# Replacements in a minibinder against a DUF2867 protein

The target, a DUF2867 domain-containing protein from the Terrabacteria group: MHADPPPHLDEHATVIAAQADDVWRGLCAELERSFSRVPAAVYARLVGADDTRSAGPRPLAEGSAFPGFRVLVASPGEELALQGRHRFSSYLLIFRLEPDGPGRTRLRAESRAAFPGRAGRAYRRIVFGSGGHAVGMRRLLAGVRRASERPGR

The starting 71-residue minibinder: MSVREILERIRRALEEIERRSGNPDLVAYYRYVFEEGAEIVRRSGGENDEDAVRELRSIERRFRRALERLQ

Structure prediction before any mutation:
């Protein structure tokens, strides 16, 4: 028995003026900062997420968890795939790091998600139809960029 | 991403599936990686790189066997 990944939802990308190892560290740090805070943990509990708090290995590796997510794949400097599930959605968030010329790395964040039933469809309309997910992803990538690049240098 | 880089990613996905016995979410993820990359290689390689298509077919046979073993 195995399940197909949820369907493709969207993808966001940014080019970061840092090497892949630095982008990897920035990505992991920003994910922890963004999703391990109390409001994220409260939200995860309210929607009934499978993972509601930080657990597992650090630095982030296969099996690491934080509110709303569990690490499915961690290939440092190359790929980080997060999976999650709650009452209204099952989802996969895939980060890929690719070279983009000297001293630059392209970070791609693909979202895949399913929204089961009437409640899931309503949730999709509210969160994704409003543009909130896209804003959230763009803010996340901007945070990764800041964490990966050394301000004032 | 070059055809060579895609083949590397697919090869690593195959190796992960061959080593693993249990996590259906990982199997589904690596199957997705394979299917996505294979489509790109077929579209690119049929006119430009017969060696890439040949390598893809070798990987496909191993992938099919590995998935059957997991059933």

The target's site spans strands bearing nonpolar Leu72, Val73, Ala81, Leu92 and Ile94, along with charged Glu78, Glu79, Arg96, Glu110 and Arg112. Nearby loops contribute His2, Pro5 and Glu62. The starting binder, our first baseline, lays its second helix on this surface, while its first helix adds salt bridges. Every structure and effect here is computed by modelling, not measured.

## Leucine 26 to glycine

Is leucine 26 to glycine predicted to be good or bad for binding? Very bad. The binder's Leu26, in the second helix, packs against target Leu72, and with glycine no reliable complex emerges. Glycine probably costs both nonpolar contact and helix stability.

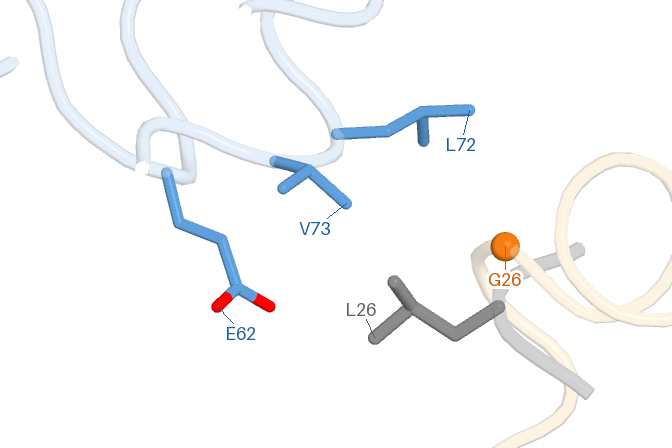
Leucine 26 to glycine near target Glu62, Leu72 and Val73, with the old side chain gray, the new one orange and target residues blue. Each close-up shows one of several predicted models, with close polar atoms joined by dashes; some don't hold up in repeat predictions, and the text doesn't count them.

## Leucine 26 to phenylalanine

How does leucine 26 to phenylalanine change predicted binding? It erodes it. The ring still rests on target Leu72, so nonpolar contact alone seems insufficient, and leucine's size and shape may fit better.

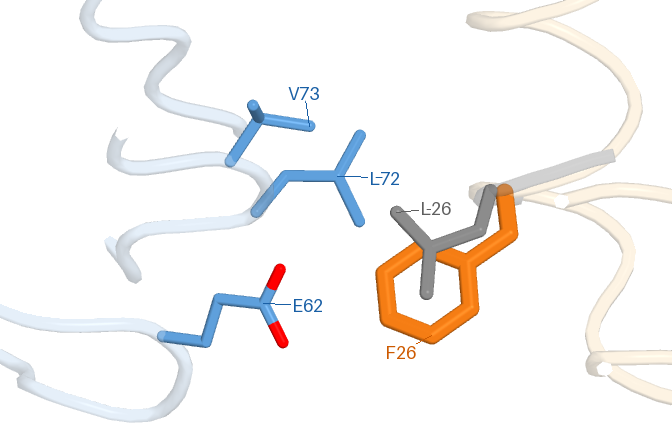
Leucine 26 to phenylalanine near target Glu62, Leu72 and Val73.

## Tyrosine 32 to methionine

Does tyrosine 32 to methionine make a stronger or weaker candidate? Stronger, the model suggests. This second-helix residue keeps its packing on target Pro5 and Arg112, but gives up Ile94 and hydrogen bonds to Arg96 and Glu110. Binder Glu36 switches its salt bridge from target Arg96 to Arg112, and binder Asp25 stops packing on target Gln83. A flexible nonpolar chain may settle here more easily than a rigid ring. This design becomes the baseline.

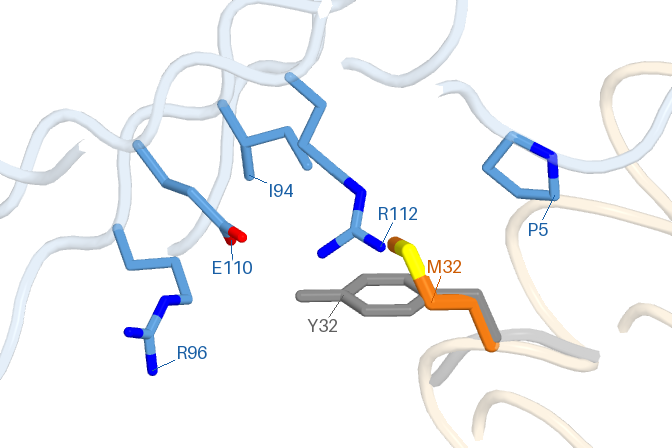
Tyrosine 32 to methionine near target Pro5, Ile94, Arg96, Glu110 and Arg112.

## Arginine 69 to lysine

Is arginine 69 to lysine likely to strengthen binding? No, it is predicted to be neutral. Neither side chain holds a steady target contact from this third-helix position, and the charge is conserved. Binder Arg31 gains a salt bridge to target Asp4, but the baseline stands.

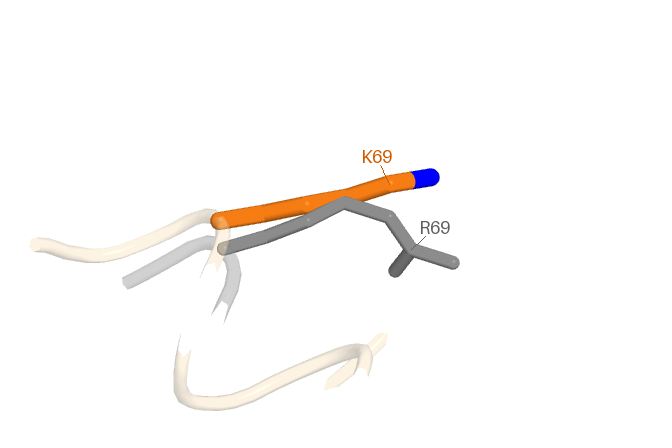
Arginine 69 to lysine, with no target residue close enough to draw.

## Arginine 12 to histidine

True or false: arginine 12 to histidine costs the binder some binding. False; predicted binding is retained. In the first helix, Arg12 forms a salt bridge with target Glu78, whereas histidine finds no lasting partner. The bridge appears dispensable, and the baseline is unchanged.

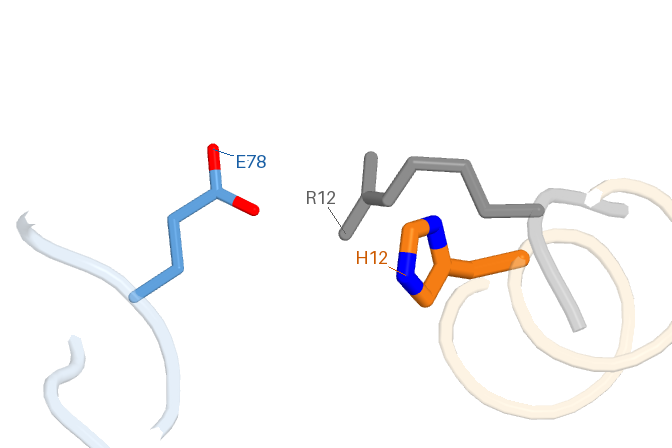
Arginine 12 to histidine near target Glu78.

## Aspartate 25 to glycine

Would the binder bind better or worse after aspartate 25 to glycine? Much worse, by prediction, with no dependable placement on the target. Asp25 only grazes target Leu72 and Gln83, so contacts explain little. Glycine may loosen the start of the second helix.

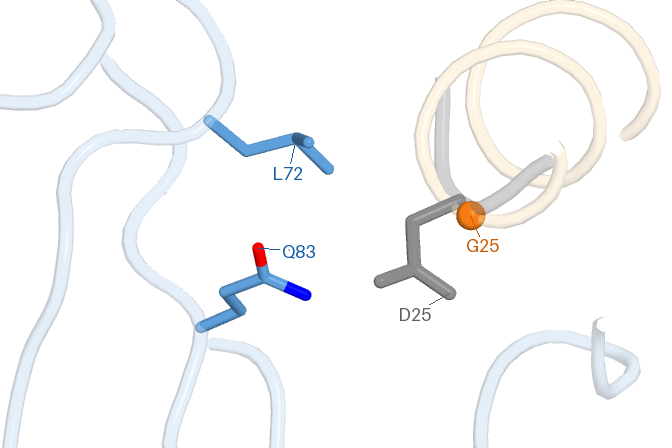
Aspartate 25 to glycine, overlaid on the baseline near target Leu72 and Gln83.

## Glutamate 36 to glutamine

Is glutamate 36 to glutamine good or bad for predicted binding? Neither. Glu36, in the second helix, pairs with target Arg112 but sits near like-charged Glu110. Glutamine merely brushes these and Arg96. Losing an attraction and a repulsion together may cancel out, and the baseline stays.

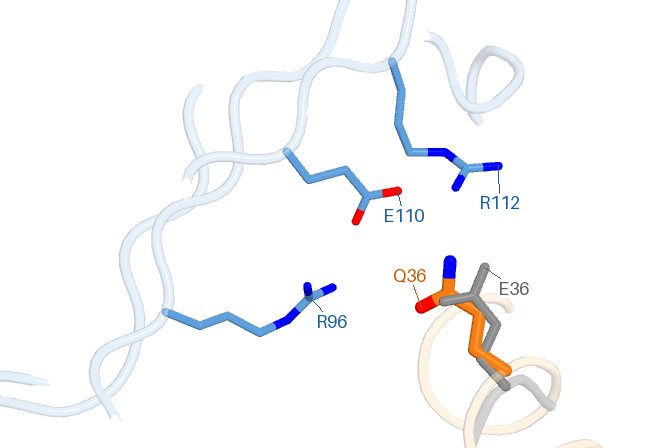
Glutamate 36 to glutamine near target Arg96, Glu110 and Arg112.

## Alanine 28 to glutamine

What does alanine 28 to glutamine do to modelled binding? It leaves it about as is. Ala28, in the second helix, packs on target Pro5. Glutamine keeps that contact, packs on Asp4 and hydrogen-bonds to the backbone of Ala3 and Asp4, while binder Pro24 loses target His2. The added contacts bring no net gain, so alanine stays.

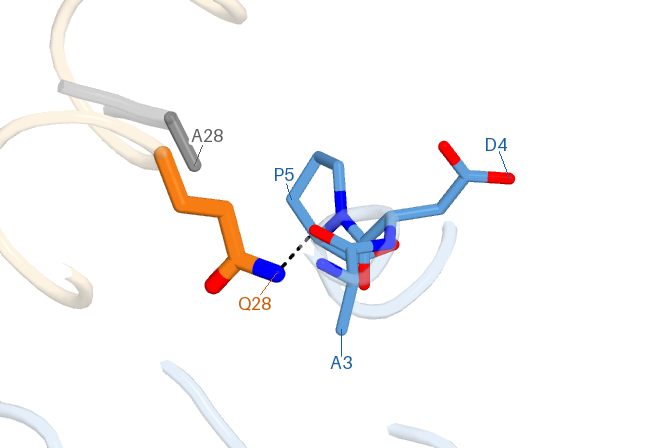
Alanine 28 to glutamine near target Ala3, Asp4 and Pro5.

## Arginine 9 to tyrosine

Is the design with arginine 9 to tyrosine a stronger or weaker candidate? Far weaker, the prediction suggests. Arg9, in the first helix, bridges to target Glu79 while lying near positively charged Arg96. Tyrosine yields no credible complex. Its bulky ring may be hard to accommodate, so the lost bridge need not be the cause.

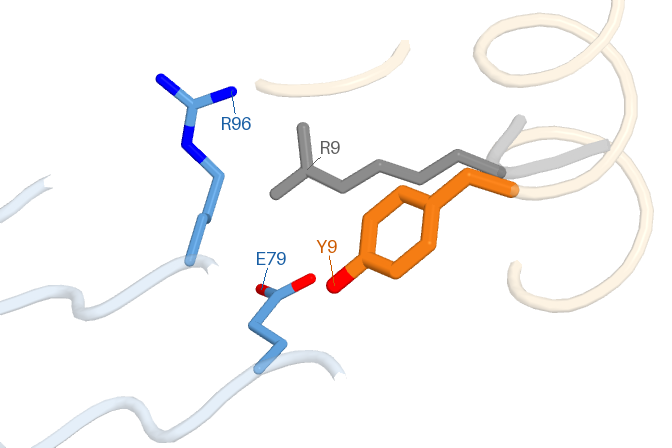
Arginine 9 to tyrosine, overlaid on the baseline near target Glu79 and Arg96.

## Tyrosine 29 to histidine

Should we expect tyrosine 29 to histidine to strengthen binding? No, it is predicted to weaken it. From the second helix, Tyr29 packs on target Leu72, Val73, Glu79, Ala81 and Ile94 and hydrogen-bonds to Glu79. Histidine keeps the hydrogen bond but loses the packing on Glu79 and Ala81. The smaller, more polar ring probably covers this patch less well.

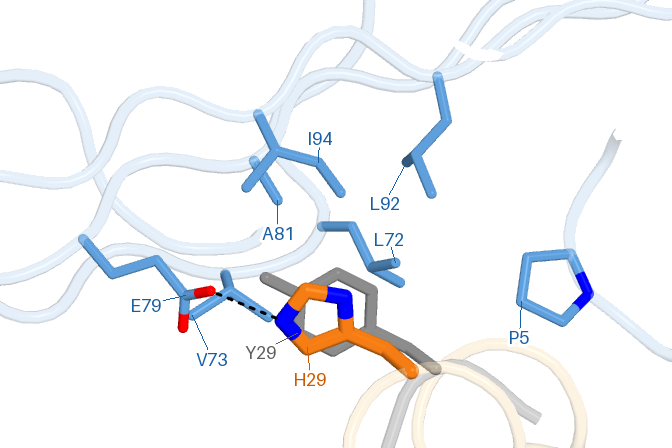
Tyrosine 29 to histidine near target Leu72, Val73, Glu79, Ala81 and Ile94.

## Alanine 28 to leucine

True or false: alanine 28 to leucine sacrifices some binding. False; the model has it holding steady. Leucine extends the packing from target Pro5 to Ala3 and Asp4, and binder Asp25 regains its packing on target Gln83. The loop seems to allow a longer side chain without rewarding it, and the baseline is kept.

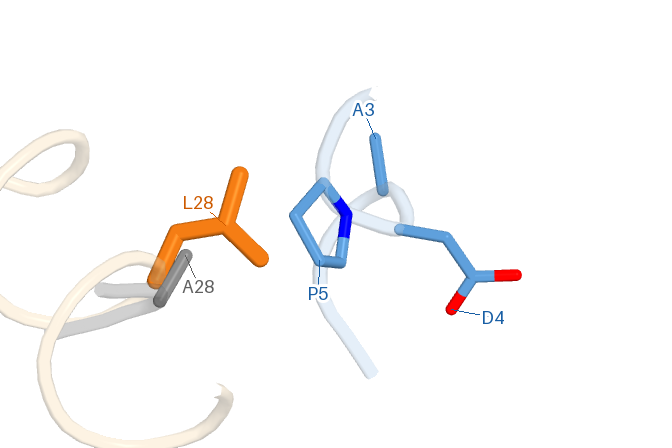
Alanine 28 to leucine near target Ala3, Asp4 and Pro5.

## Tyrosine 29 to arginine

Is binding better or worse after tyrosine 29 to arginine? Far worse, the model indicates, and it cannot place the binder with confidence. Arginine could in principle pair with target Glu79, but it likely puts a charge on the nonpolar patch that tyrosine covers.

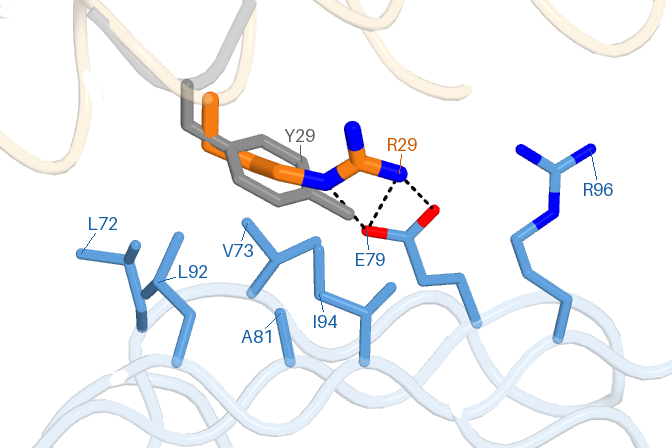
Tyrosine 29 to arginine near target Leu72, Val73, Glu79, Ala81 and Ile94.

## Arginine 9 to aspartate

Is arginine 9 to aspartate expected to be good or bad for binding? Very good. Asp9 has no steady target contact, so both the bridge to target Glu79 and the repulsion from Arg96 disappear. Elsewhere, binder Asp25 now packs on target Met1, binder Tyr30 packs on target Val73, and binder Arg61 bridges to target Glu78. Binder Arg12, Pro24 and Glu36 lose their links to target Glu78, His2 and Arg112, respectively.

The benefit seems indirect: a short acidic side chain may let the binder settle with its third-helix arginines against the target's glutamates. This design becomes the baseline.

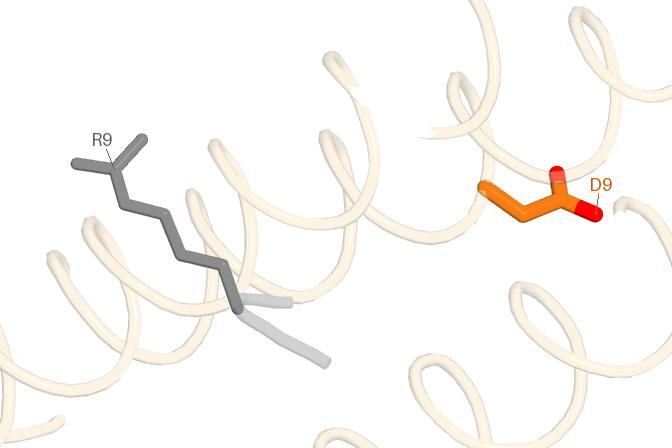
Arginine 9 to aspartate in an overlay of both binders, with no target residue close enough to draw.

## Arginine 65 to lysine

How does arginine 65 to lysine affect computed binding? It erodes it severely. Arg65, in the third helix, packs against target Glu78 and forms a salt bridge with it. Lysine makes no steady contact, and the binder sits differently. Charge alone seems insufficient; arginine's reach and broad hydrogen-bonding tip probably matter.

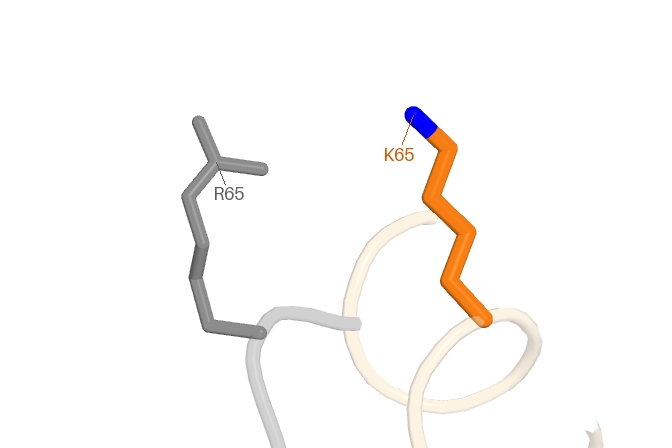
Arginine 65 to lysine in an overlay of both binders, with no target residue close enough to draw.

## Alanine 13 to leucine

Does alanine 13 to leucine give a stronger or weaker candidate? Much weaker in the model, which finds no trustworthy arrangement. Ala13, in the first helix, has no steady target contact, so no lost interaction explains this. Leucine may crowd the binder's own helices or the nearby interface.

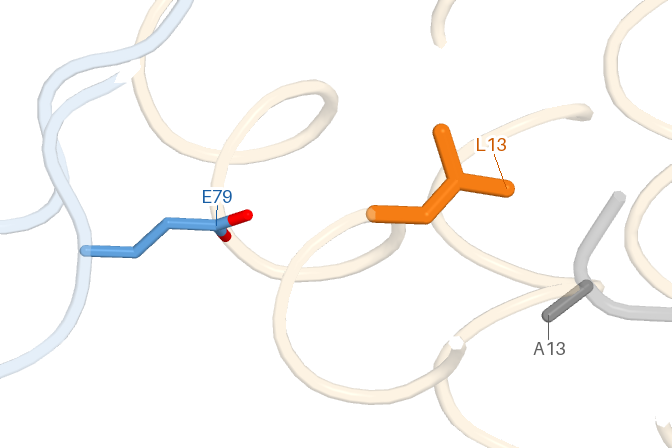
Alanine 13 to leucine, overlaid on the baseline near target Glu79.

## Arginine 69 to tyrosine

Is arginine 69 to tyrosine likely to improve binding? No, the predicted effect is neutral. In this baseline Arg69 hydrogen-bonds to target Ser75, whereas tyrosine packs on Ser75 and Pro76. Binder Asn23, Arg62 and Arg65 gain contacts with target Glu62, Arg96 and Pro76, respectively, while binder Asp25 loses target Met1. The exchange appears even, and arginine stays.

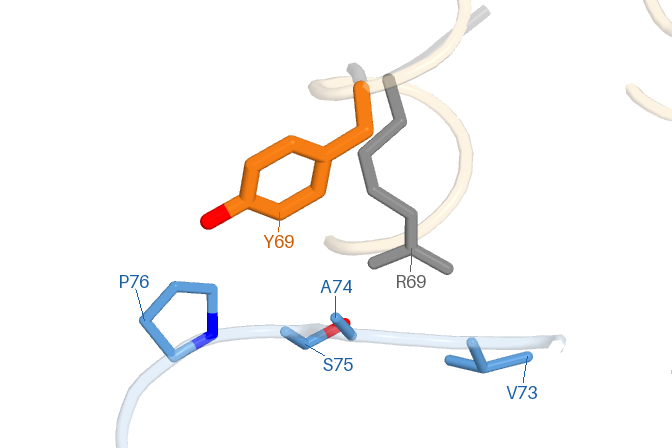
Arginine 69 to tyrosine near target Val73, Ala74, Ser75 and Pro76.

## Alanine 28 to isoleucine

True or false: alanine 28 to isoleucine costs binding. True, and the predicted loss is large. Ala28 now packs on target Ala3 and Pro5, but isoleucine holds neither and the binder shifts. Binder Asp25 loses target Met1 and Gln83, and binder Arg61 loses target Glu78. Unlike leucine and glutamine, isoleucine branches right beside the backbone, which may strain the helix or crowd the loop. Those replacements were made on an earlier baseline, however, so the fit may also have tightened.

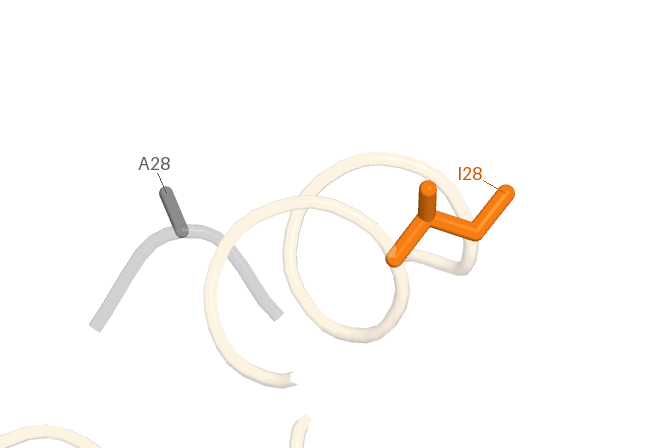
Alanine 28 to isoleucine in an overlay of both binders, with no target residue close enough to draw.

## Methionine 32 to tyrosine

Would binding be better or worse after methionine 32 to tyrosine? Much worse, according to the model, with no convincing complex. Met32 packs on target Pro5, Leu92 and Arg112. The starting design accommodates tyrosine here, so the arrangement that comes with Asp9 may leave less room for a rigid ring.

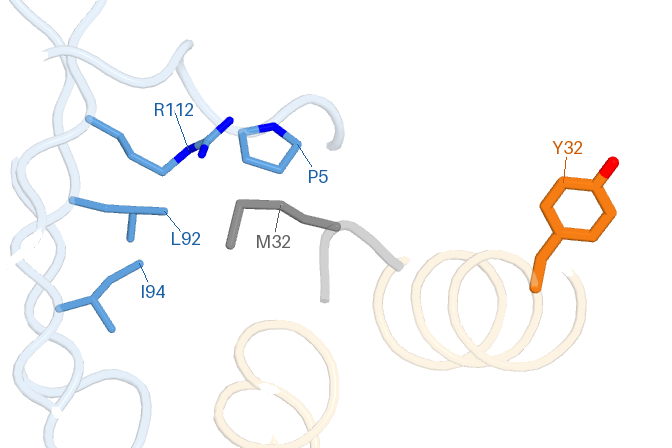
Methionine 32 to tyrosine, overlaid on the baseline near target Pro5, Leu92, Ile94 and Arg112.

## What this target wants

The best design carries tyrosine 32 to methionine and arginine 9 to aspartate. It is predicted to bind far better than the start, with a confidently modelled interface.

Its sequence: MSVREILEDIRRALEEIERRSGNPDLVAYYRMVFEEGAEIVRRSGGENDEDAVRELRSIERRFRRALERLQ

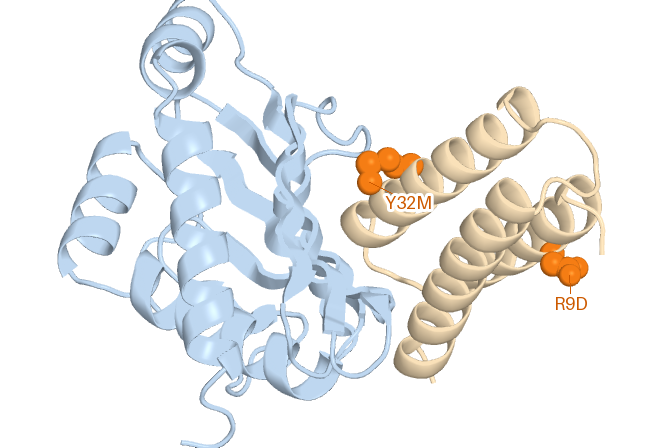
The final complex, with the target pale blue, the binder pale orange and the side chains that differ from the start as orange spheres.

The predictions favor a second helix that covers the target's nonpolar strands: leucine at binder position 26 against Leu72, tyrosine at 29 across Val73, Ala81 and Ile94 with a hydrogen bond to Glu79, and flexible methionine at 32 against Pro5, Leu92 and Arg112. They also favor keeping Asp25 beside target Gln83.

On the third helix, they favor arginine at 65 against target Glu78. Binder Arg61 and Arg62 also bridge to target Glu78 and Glu79, respectively, though neither is tested by replacement. Away from direct contact, aspartate at 9 and alanine at 13 are preferred. Positions 12, 36 and 69 tolerate the replacements tried, and extra contacts from 28 bring no predicted gain.

The predictions argue against glycine at 25 or 26, aromatic rings at 9, 26 or 32, histidine or arginine at 29, leucine at 13, isoleucine at 28 and lysine at 65.